The target is a bacterial protein of the Dabb family. Its site is a mostly helical surface with a few loop residues, where nonpolar side chains lie among polar ones. The binder is a helical miniprotein of 81 residues.

Target sequence: MLRHVVLFKLADPTPDKLQEVKDKLLSLKGRVPQLLDIEVGIDVVRSERSYDVALITTFASLEDMNAYQVHPYHVEVGSFIATVRQAAAAVDFIID

Starting binder: SNYDYENMSIEELIELMREMVREGKSEEEVMEVIIAILERIVKDGKSRKEIKEILKIMIEILKDYSPTHAQMIKNTLENRQ

The predicted pose of the binder on its target:
Amino acid sequence: MLRHVVLFKLADPTPDKLQEVKDKLLSLKGRVPQLLDIEVGIDVVRSERSYDVALITTFASLEDMNAYQVHPYHVEVGSFIATVRQAAAAVDFIID
Amino acid sequence: SNYDYENMSIEELIELMREMVREGKSEEEVMEVIIAILERIVKDGKSRKEIKEILKIMIEILKDYSPTHAQMIKNTLENRQ
């Protein structure tokens, strides 16, 4: 199985904006068949090296992750995230 | 639906979108075809390379007609979520 992890820095990370981003990402749950699991967290440490939001998703394969990324519902969510995101970083790794 | 998207290939859907843009169809009507193309990419299990090619074609068709729709596809091409 494949785990897809994305860290986001927001341009304006107010508590309301952080919650809005979390809710929008969680709205993918149950709407994309390839998305086996989703977890979203808001950073609580707030250090200089901290990002603001973590997205953790699980797929059966890289092919399924590719399908997720172009799924119409994900495309809509991604358009919203693009309006508020300053930076992103990702790691994709195989799990047993 | 006014169109039978389920019986059209991705190539036919792209040409339909191109024709609708030329004819000045509404942004809502063009959005329906965009969604149909994306759903077909998923259903067909297109490779990452094939997906990028299709998205680039869509951006070219949309850029002078709907900057909002073109930007939506550009965000998807960047693959950051």

Every structure and binding outcome here comes from a computer prediction, and none has been measured.

At the start, the binder's second helix lays I35, L38, E39 and V42 across the target's A67, V70, P72 and V75. Binder I51 in the third helix and M72 and T76 in the fourth join the same patch, while Q81 ends the chain against other target residues. Each mutant is made from the current lead and compared with it, beginning with this design.

Problem: Is L55F, in the binder's third helix, predicted to bind more tightly than the current lead?

Solution: No, less tightly. L55 has no consistent contact with the target, whereas phenylalanine reaches target V70. Binder R48 also gains a hydrogen bond to target N66, and binder Q81 meets target G78. These gains do not explain the decline, though the ring may fit poorly among the binder's own helices.

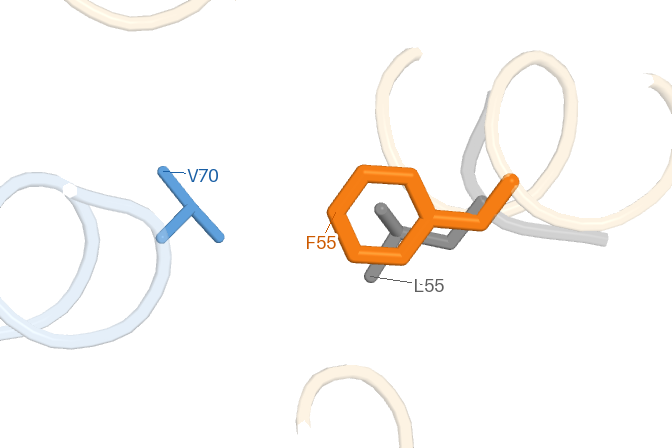
L55F beside target V70, with the old side chain in gray, the new one in orange and target residues in blue. Each close-up shows one of several predicted models, with close polar atoms joined by dashes; the description keeps to bonds found in a majority of the models.

Problem: Do L38E, in the second helix, and Q81R, at the tail, reduce the binder's predicted affinity?

Solution: Yes, it seems to fall sharply. L38 rests on target P72 and V75. Q81 touches target F8 and I81, and its backbone hydrogen-bonds to target H4, Q69 and H74. The mutant cannot be placed reliably on the target. A charge against the nonpolar patch is a plausible cause, but the swaps are not separated.

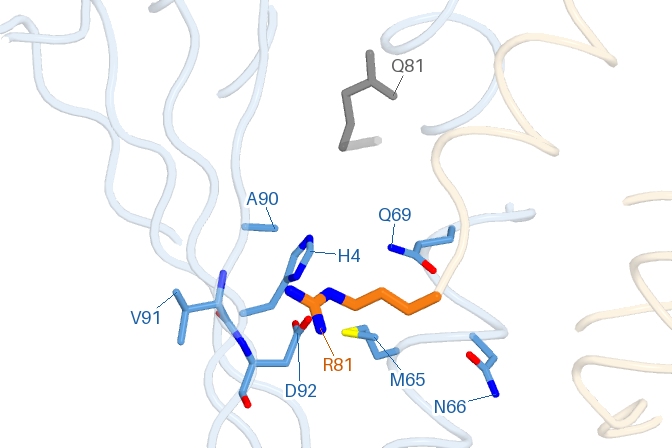
Q81R overlaid on the lead's pose, with target residues including H4, N66, Q69 and D92.

Problem: After L38V and I51F, how does the binder's modelled binding compare with the current lead's?

Solution: It is much worse. In the lead, L38 covers target P72 and V75 while I51 leans on target V70. Shrinking one and enlarging the other leaves no trustworthy bound arrangement. Both stay hydrophobic, which suggests that shape matters too.

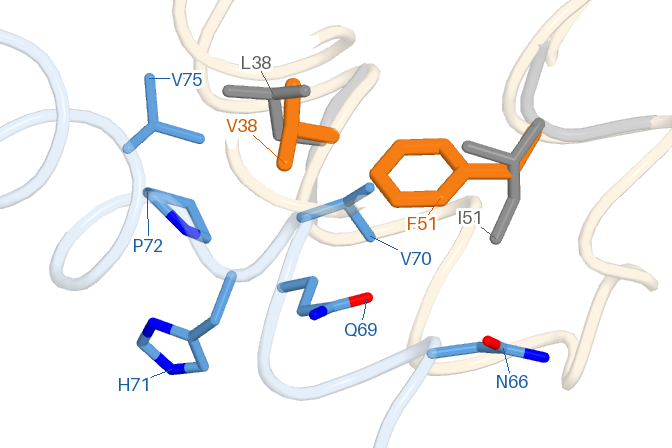
L38V and I51F overlaid on the lead's pose, near target V70, H71, P72 and V75.

Problem: Is the mutant with L55S in the third helix and N75R in the fourth expected to bind more tightly?

Solution: No, far less tightly. L55 makes no lasting target contact and N75 only grazes target S79 and A82, yet the mutant has no convincing docking position. Serine might weaken the binder's core, or arginine might be awkward near target R85. The contacts cannot settle it.

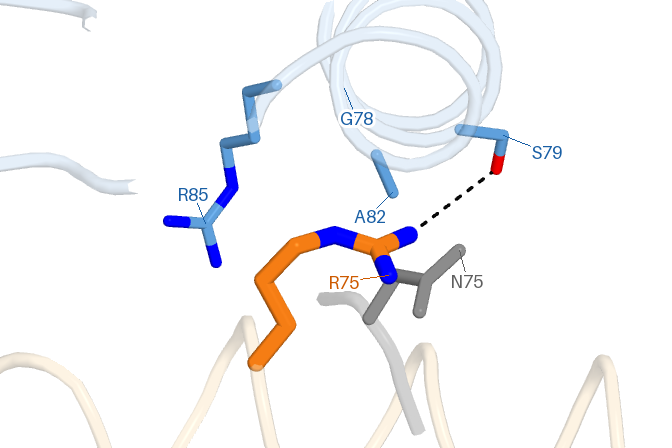
N75R with target G78, S79, A82 and R85.

Problem: Does L38V alone reduce predicted affinity?

Solution: Yes, it appears to drop a long way. Leucine's fit against target P72 and V75 gives way to an uncertain complex. Valine is shorter and branches right beside the backbone, so it probably cannot fill the same space. This swap is enough for a large loss without I51F.

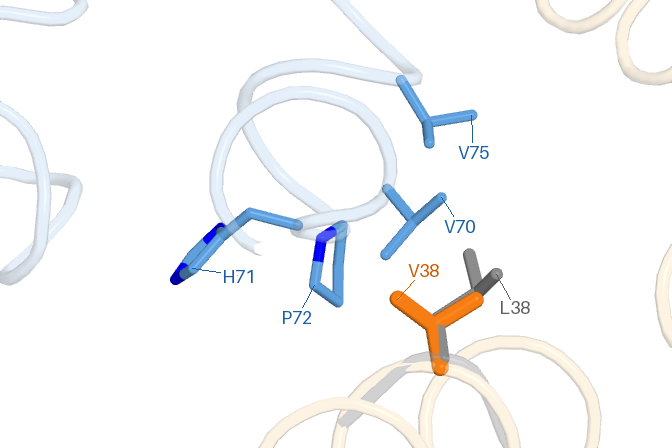
L38V overlaid on the lead's pose, with target V70, H71, P72 and V75.

Problem: With V42L in the second helix and T76Y in the fourth, how does computed binding compare?

Solution: It is far weaker than the lead's. V42 sits against target A67 and V70, and T76 against target V70 and V75. With both enlarged, the binder finds no dependable placement. Crowding around V70 is a reasonable guess, and either swap could cause it.

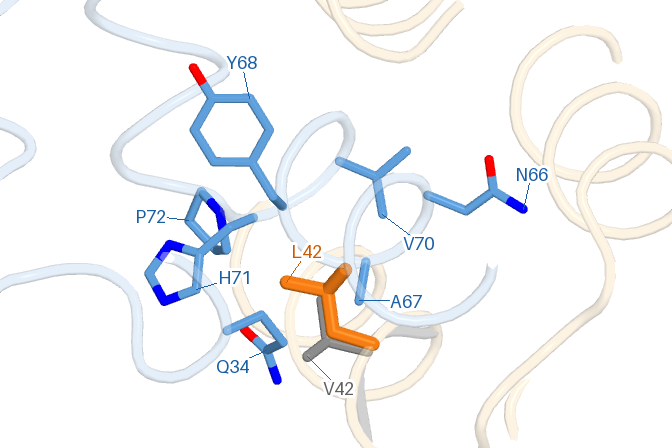
V42L overlaid on the lead's pose, with target residues including A67, V70 and H71.

Problem: Does L38Y give tighter predicted binding than the current lead?

Solution: No, much looser. Tyrosine brings a broad ring and a hydroxyl to the spot where leucine meets target P72 and V75, and no clear binding mode emerges. Since smaller valine also fares badly, the position seems to prefer leucine's particular size and shape.

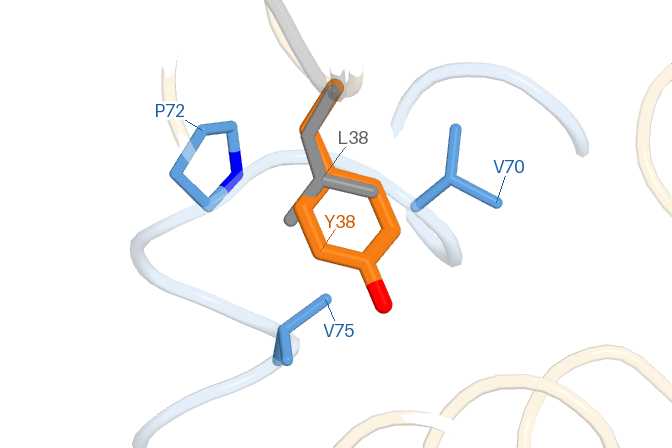
L38Y overlaid on the lead's pose, with target V70, P72 and V75.

Problem: Does pairing L38Y with I51L lower the expected affinity?

Solution: Yes, it seems to decrease steeply. The original residues cover target P72, V75 and V70, but the mutant's position is too doubtful to assign contacts. Reshaping binder residue 51 evidently does not make up for the tyrosine.

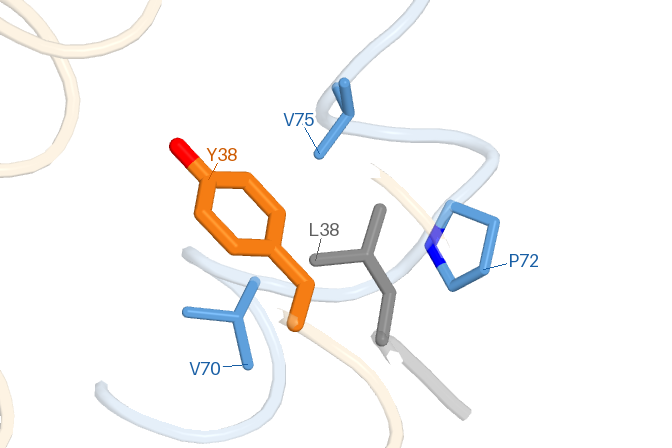
L38Y in the double mutant, with target V70, P72 and V75.

Problem: Following R22K, in the first helix, how does modelled binding compare with the lead's?

Solution: It is comparable. Neither arginine nor lysine steadily touches the target, and the positive charge is preserved. Elsewhere, binder R48 picks up a hydrogen bond to target N66 and binder Q81 touches target G78, without evident benefit. The swap is not kept.

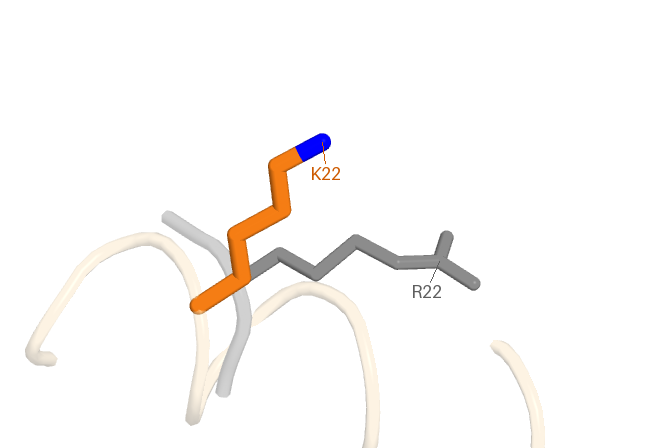
R22K, with no target residue close enough to draw.

Problem: Is I51L on its own predicted to tighten binding?

Solution: No, it loosens it greatly. Isoleucine contacts target V70, while the leucine version cannot be docked with confidence. The two are isomers, so the position of the branch probably matters, either against V70 or within the binder.

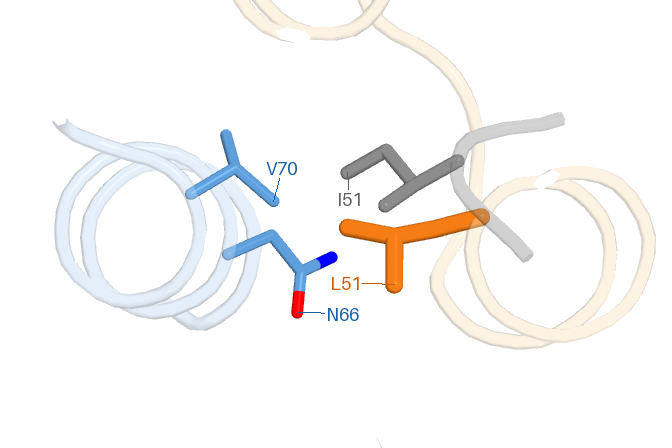
I51L with target N66 and V70.

Problem: Does E39D, in the second helix, reduce computed affinity?

Solution: Yes, it seems to decrease. Glutamate lies against target P72, which the shorter aspartate hardly reaches. Binder Q81 also loses its backbone hydrogen bond to target Q69, although binder R48 gains a bond to target N66. The charge is unchanged, so glutamate's extra carbon may be useful for packing, or for keeping the helix stable.

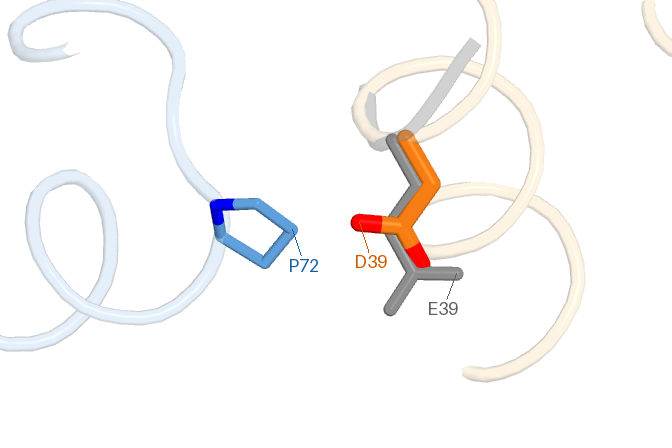
E39D beside target P72.

Problem: How does predicted binding compare after N79Y, in the fourth helix?

Solution: It is about the same. Asparagine only brushes target Q69, while tyrosine settles against target R85. Binder R80 now meets target Q69, and binder Q81 adds a backbone hydrogen bond to target Y68 and contact with target H74. The extra contacts bring no clear advantage, and the lead stands.

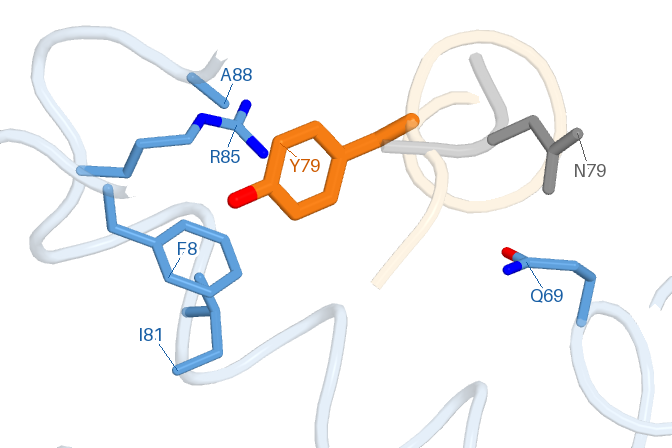
N79Y with target F8, Q69, I81, R85 and A88.

Problem: Should we expect T76W to bind more tightly than the current lead?

Solution: No, the prediction is far weaker binding. Compact threonine fits against target V70 and V75, and with tryptophan there is no credible bound structure. The large ring likely has no room, a reading that also fits the mutant containing T76Y.

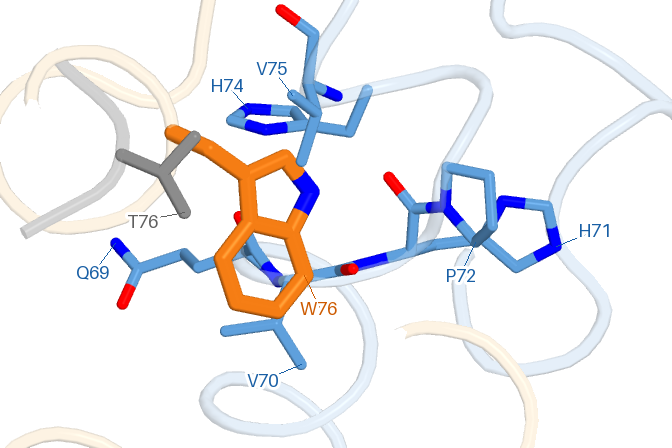
T76W overlaid on the lead's pose, with target residues including V70, H74 and V75.

Problem: Does N79Q cost the binder any modelled affinity?

Solution: No, it seems steady. Where asparagine skims target Q69, the longer glutamine also skims target H74, G78 and R85, engaging none firmly. Binder Q81 loses its backbone hydrogen bond to target Q69. Position 79 appears to tolerate both neutral replacements, but neither is carried forward.

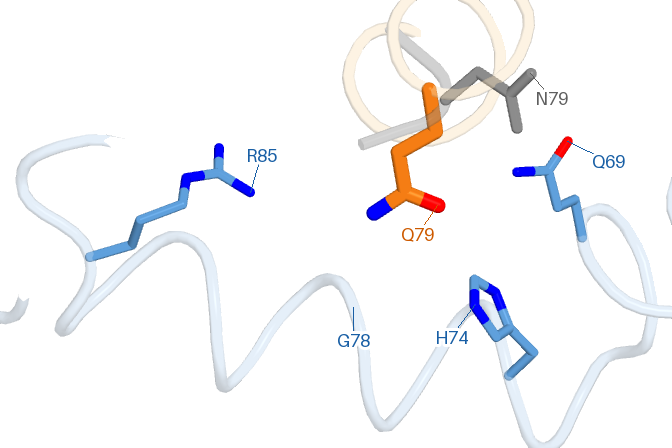
N79Q with target Q69, H74, G78 and R85.

Problem: Following Q81Y, how does the binder compare in predicted binding?

Solution: It binds worse than the lead. Tyrosine keeps the contacts with target F8 and I81, adds packing against target V6, H74, G78 and R85, and hydrogen-bonds to R85 and the G78 backbone. Its own backbone still bonds to target H74, but no longer to H4 or Q69. Those losses may outweigh the gains, though the contacts offer no firm explanation.

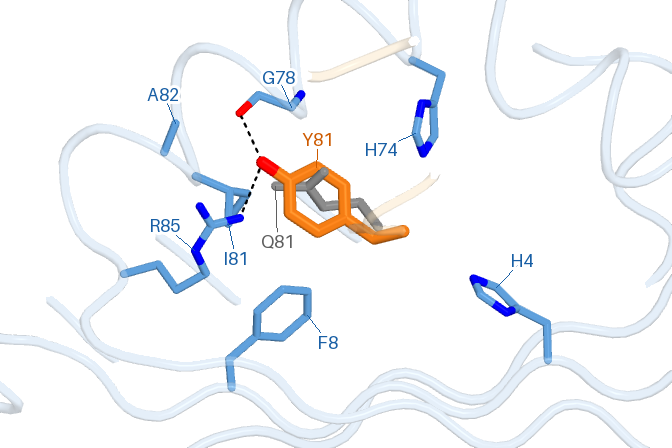
Q81Y with target residues including H4, F8, H74, G78 and R85.

Problem: Is the mutant with I35T in the second helix and R80M in the fourth predicted to bind more tightly?

Solution: Yes, much more tightly, and it becomes the current lead. Threonine keeps isoleucine's contact with target P72. Arginine scarcely reaches target V6, whereas methionine lies along target N66 and Q69. Binder R48 now rests on N66 and hydrogen-bonds to both of those residues, while binder Q81 gives up its backbone bonds to target H4 and Q69.

Flexible, uncharged methionine may suit the carbon portions of N66 and Q69, and removing a positive charge may help R48 settle beside them. Neither swap is tested alone, however, so the credit belongs to the pair.

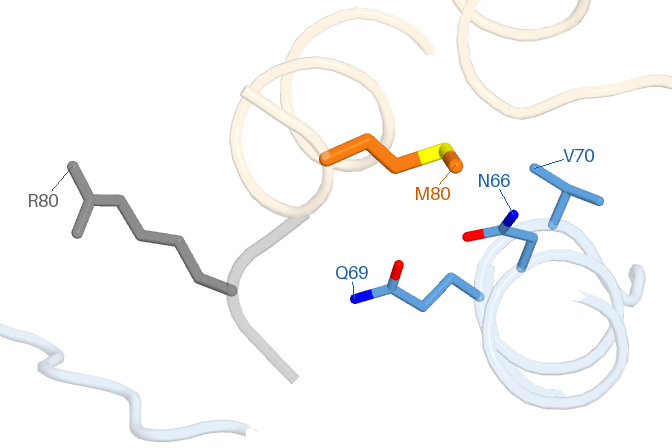
R80M with target N66, Q69 and V70, the old binder overlaid on the new pose.

Problem: Do L55Y and N79D reduce this lead's computed affinity?

Solution: Yes, it seems to fall considerably. Tyrosine reaches target V70, which L55 does not, and binder I41 also meets V70. Aspartate trades N79's backbone hydrogen bond to target Q69, present in this lead, for a salt bridge with target R85. Meanwhile, binder T76 loses target V70 and V75, and binder M80 loses target N66. The new contacts appear to displace more useful ones. L55F also points against a ring at 55, but N79D may contribute.

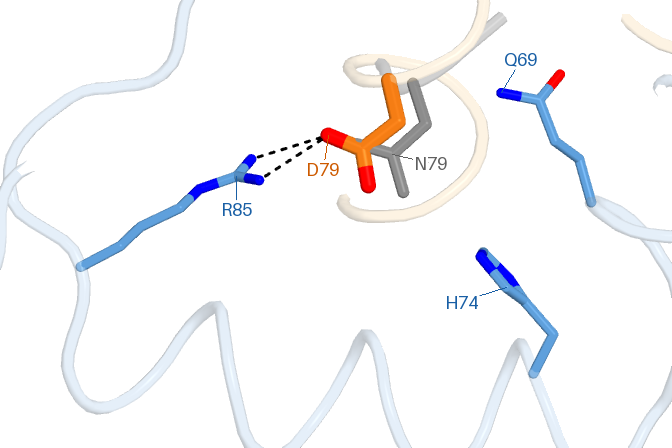
N79D with target Q69, H74 and R85.

Problem: After V42I, how does modelled binding compare with the current lead's?

Solution: It is better, and the swap joins I35T and R80M in the lead. Just before the swap, valine touches only target A67, while isoleucine spans target A67, V70 and H71. It adds a carbon and retains valine's branch near the backbone, plausibly filling a small gap. Leucine lacks that branch, but having appeared only alongside T76Y, it cannot be judged separately.

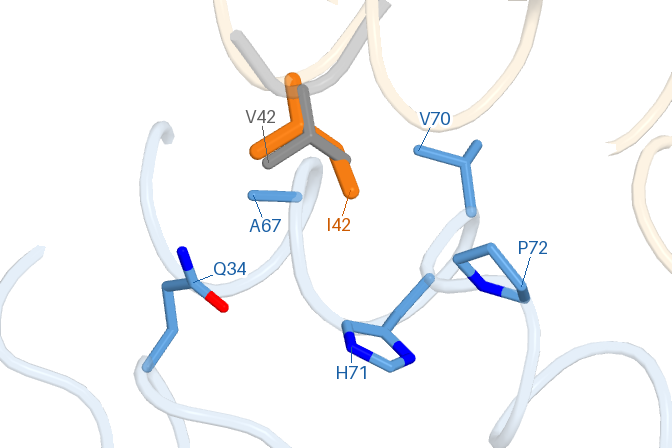
V42I with target Q34, A67, V70, H71 and P72.

Problem: Is L38F predicted to bind more tightly than the current lead?

Solution: No, less tightly, so leucine stays. In this lead L38 contacts target P72. Phenylalanine touches both P72 and target V75, but binder E39 loses its hold on P72. The ring may nudge its neighbour away, consistent with a space best matched to leucine.

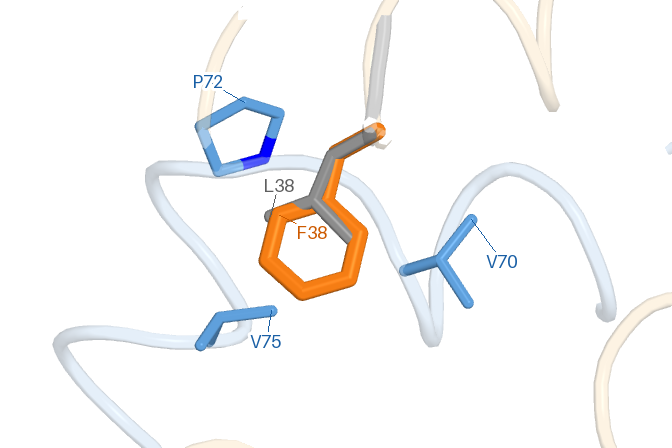
L38F with target V70, P72 and V75.

The best design overall carries I35T, V42I and R80M. It is predicted to bind far better than the starting binder, with a confidently modelled interface.

Final binder: SNYDYENMSIEELIELMREMVREGKSEEEVMEVITAILERIIKDGKSRKEIKEILKIMIEILKDYSPTHAQMIKNTLENMQ

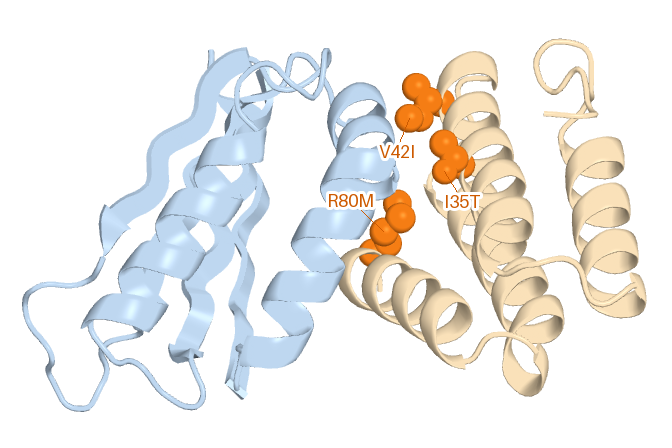
The final complex, with the target in pale blue, the binder in pale orange and the side chains changed by I35T, V42I and R80M as orange spheres.

For this target, the predictions favor a closely fitted, largely nonpolar surface over its A67, V70, P72 and V75. On the binder, that means leucine at 38 and full-length glutamate at 39 against target P72, with threonine accepted beside them at 35. Isoleucine at 42 extends the packing to target H71, compact T76 covers target V70 and V75, and M72 adds to the cover on V75. Isoleucine is also preferred to leucine at 51, even though it is not among the final direct contacts.

Around that patch, the predictions favor methionine at binder position 80, introduced together with T35, and hydrogen-bonding R48, both facing target N66 and Q69. Binder N75 rests on target A82, binder E78 forms a salt bridge with target R85, and the backbone of binder N79 bonds to target Q69.

They disfavor aromatic rings at binder positions 38, 55, 76 and 81, and shorter side chains at 38 and 39. Several mutants gain contacts and still lose predicted affinity, so a new contact is most promising when it leaves the existing packing in place.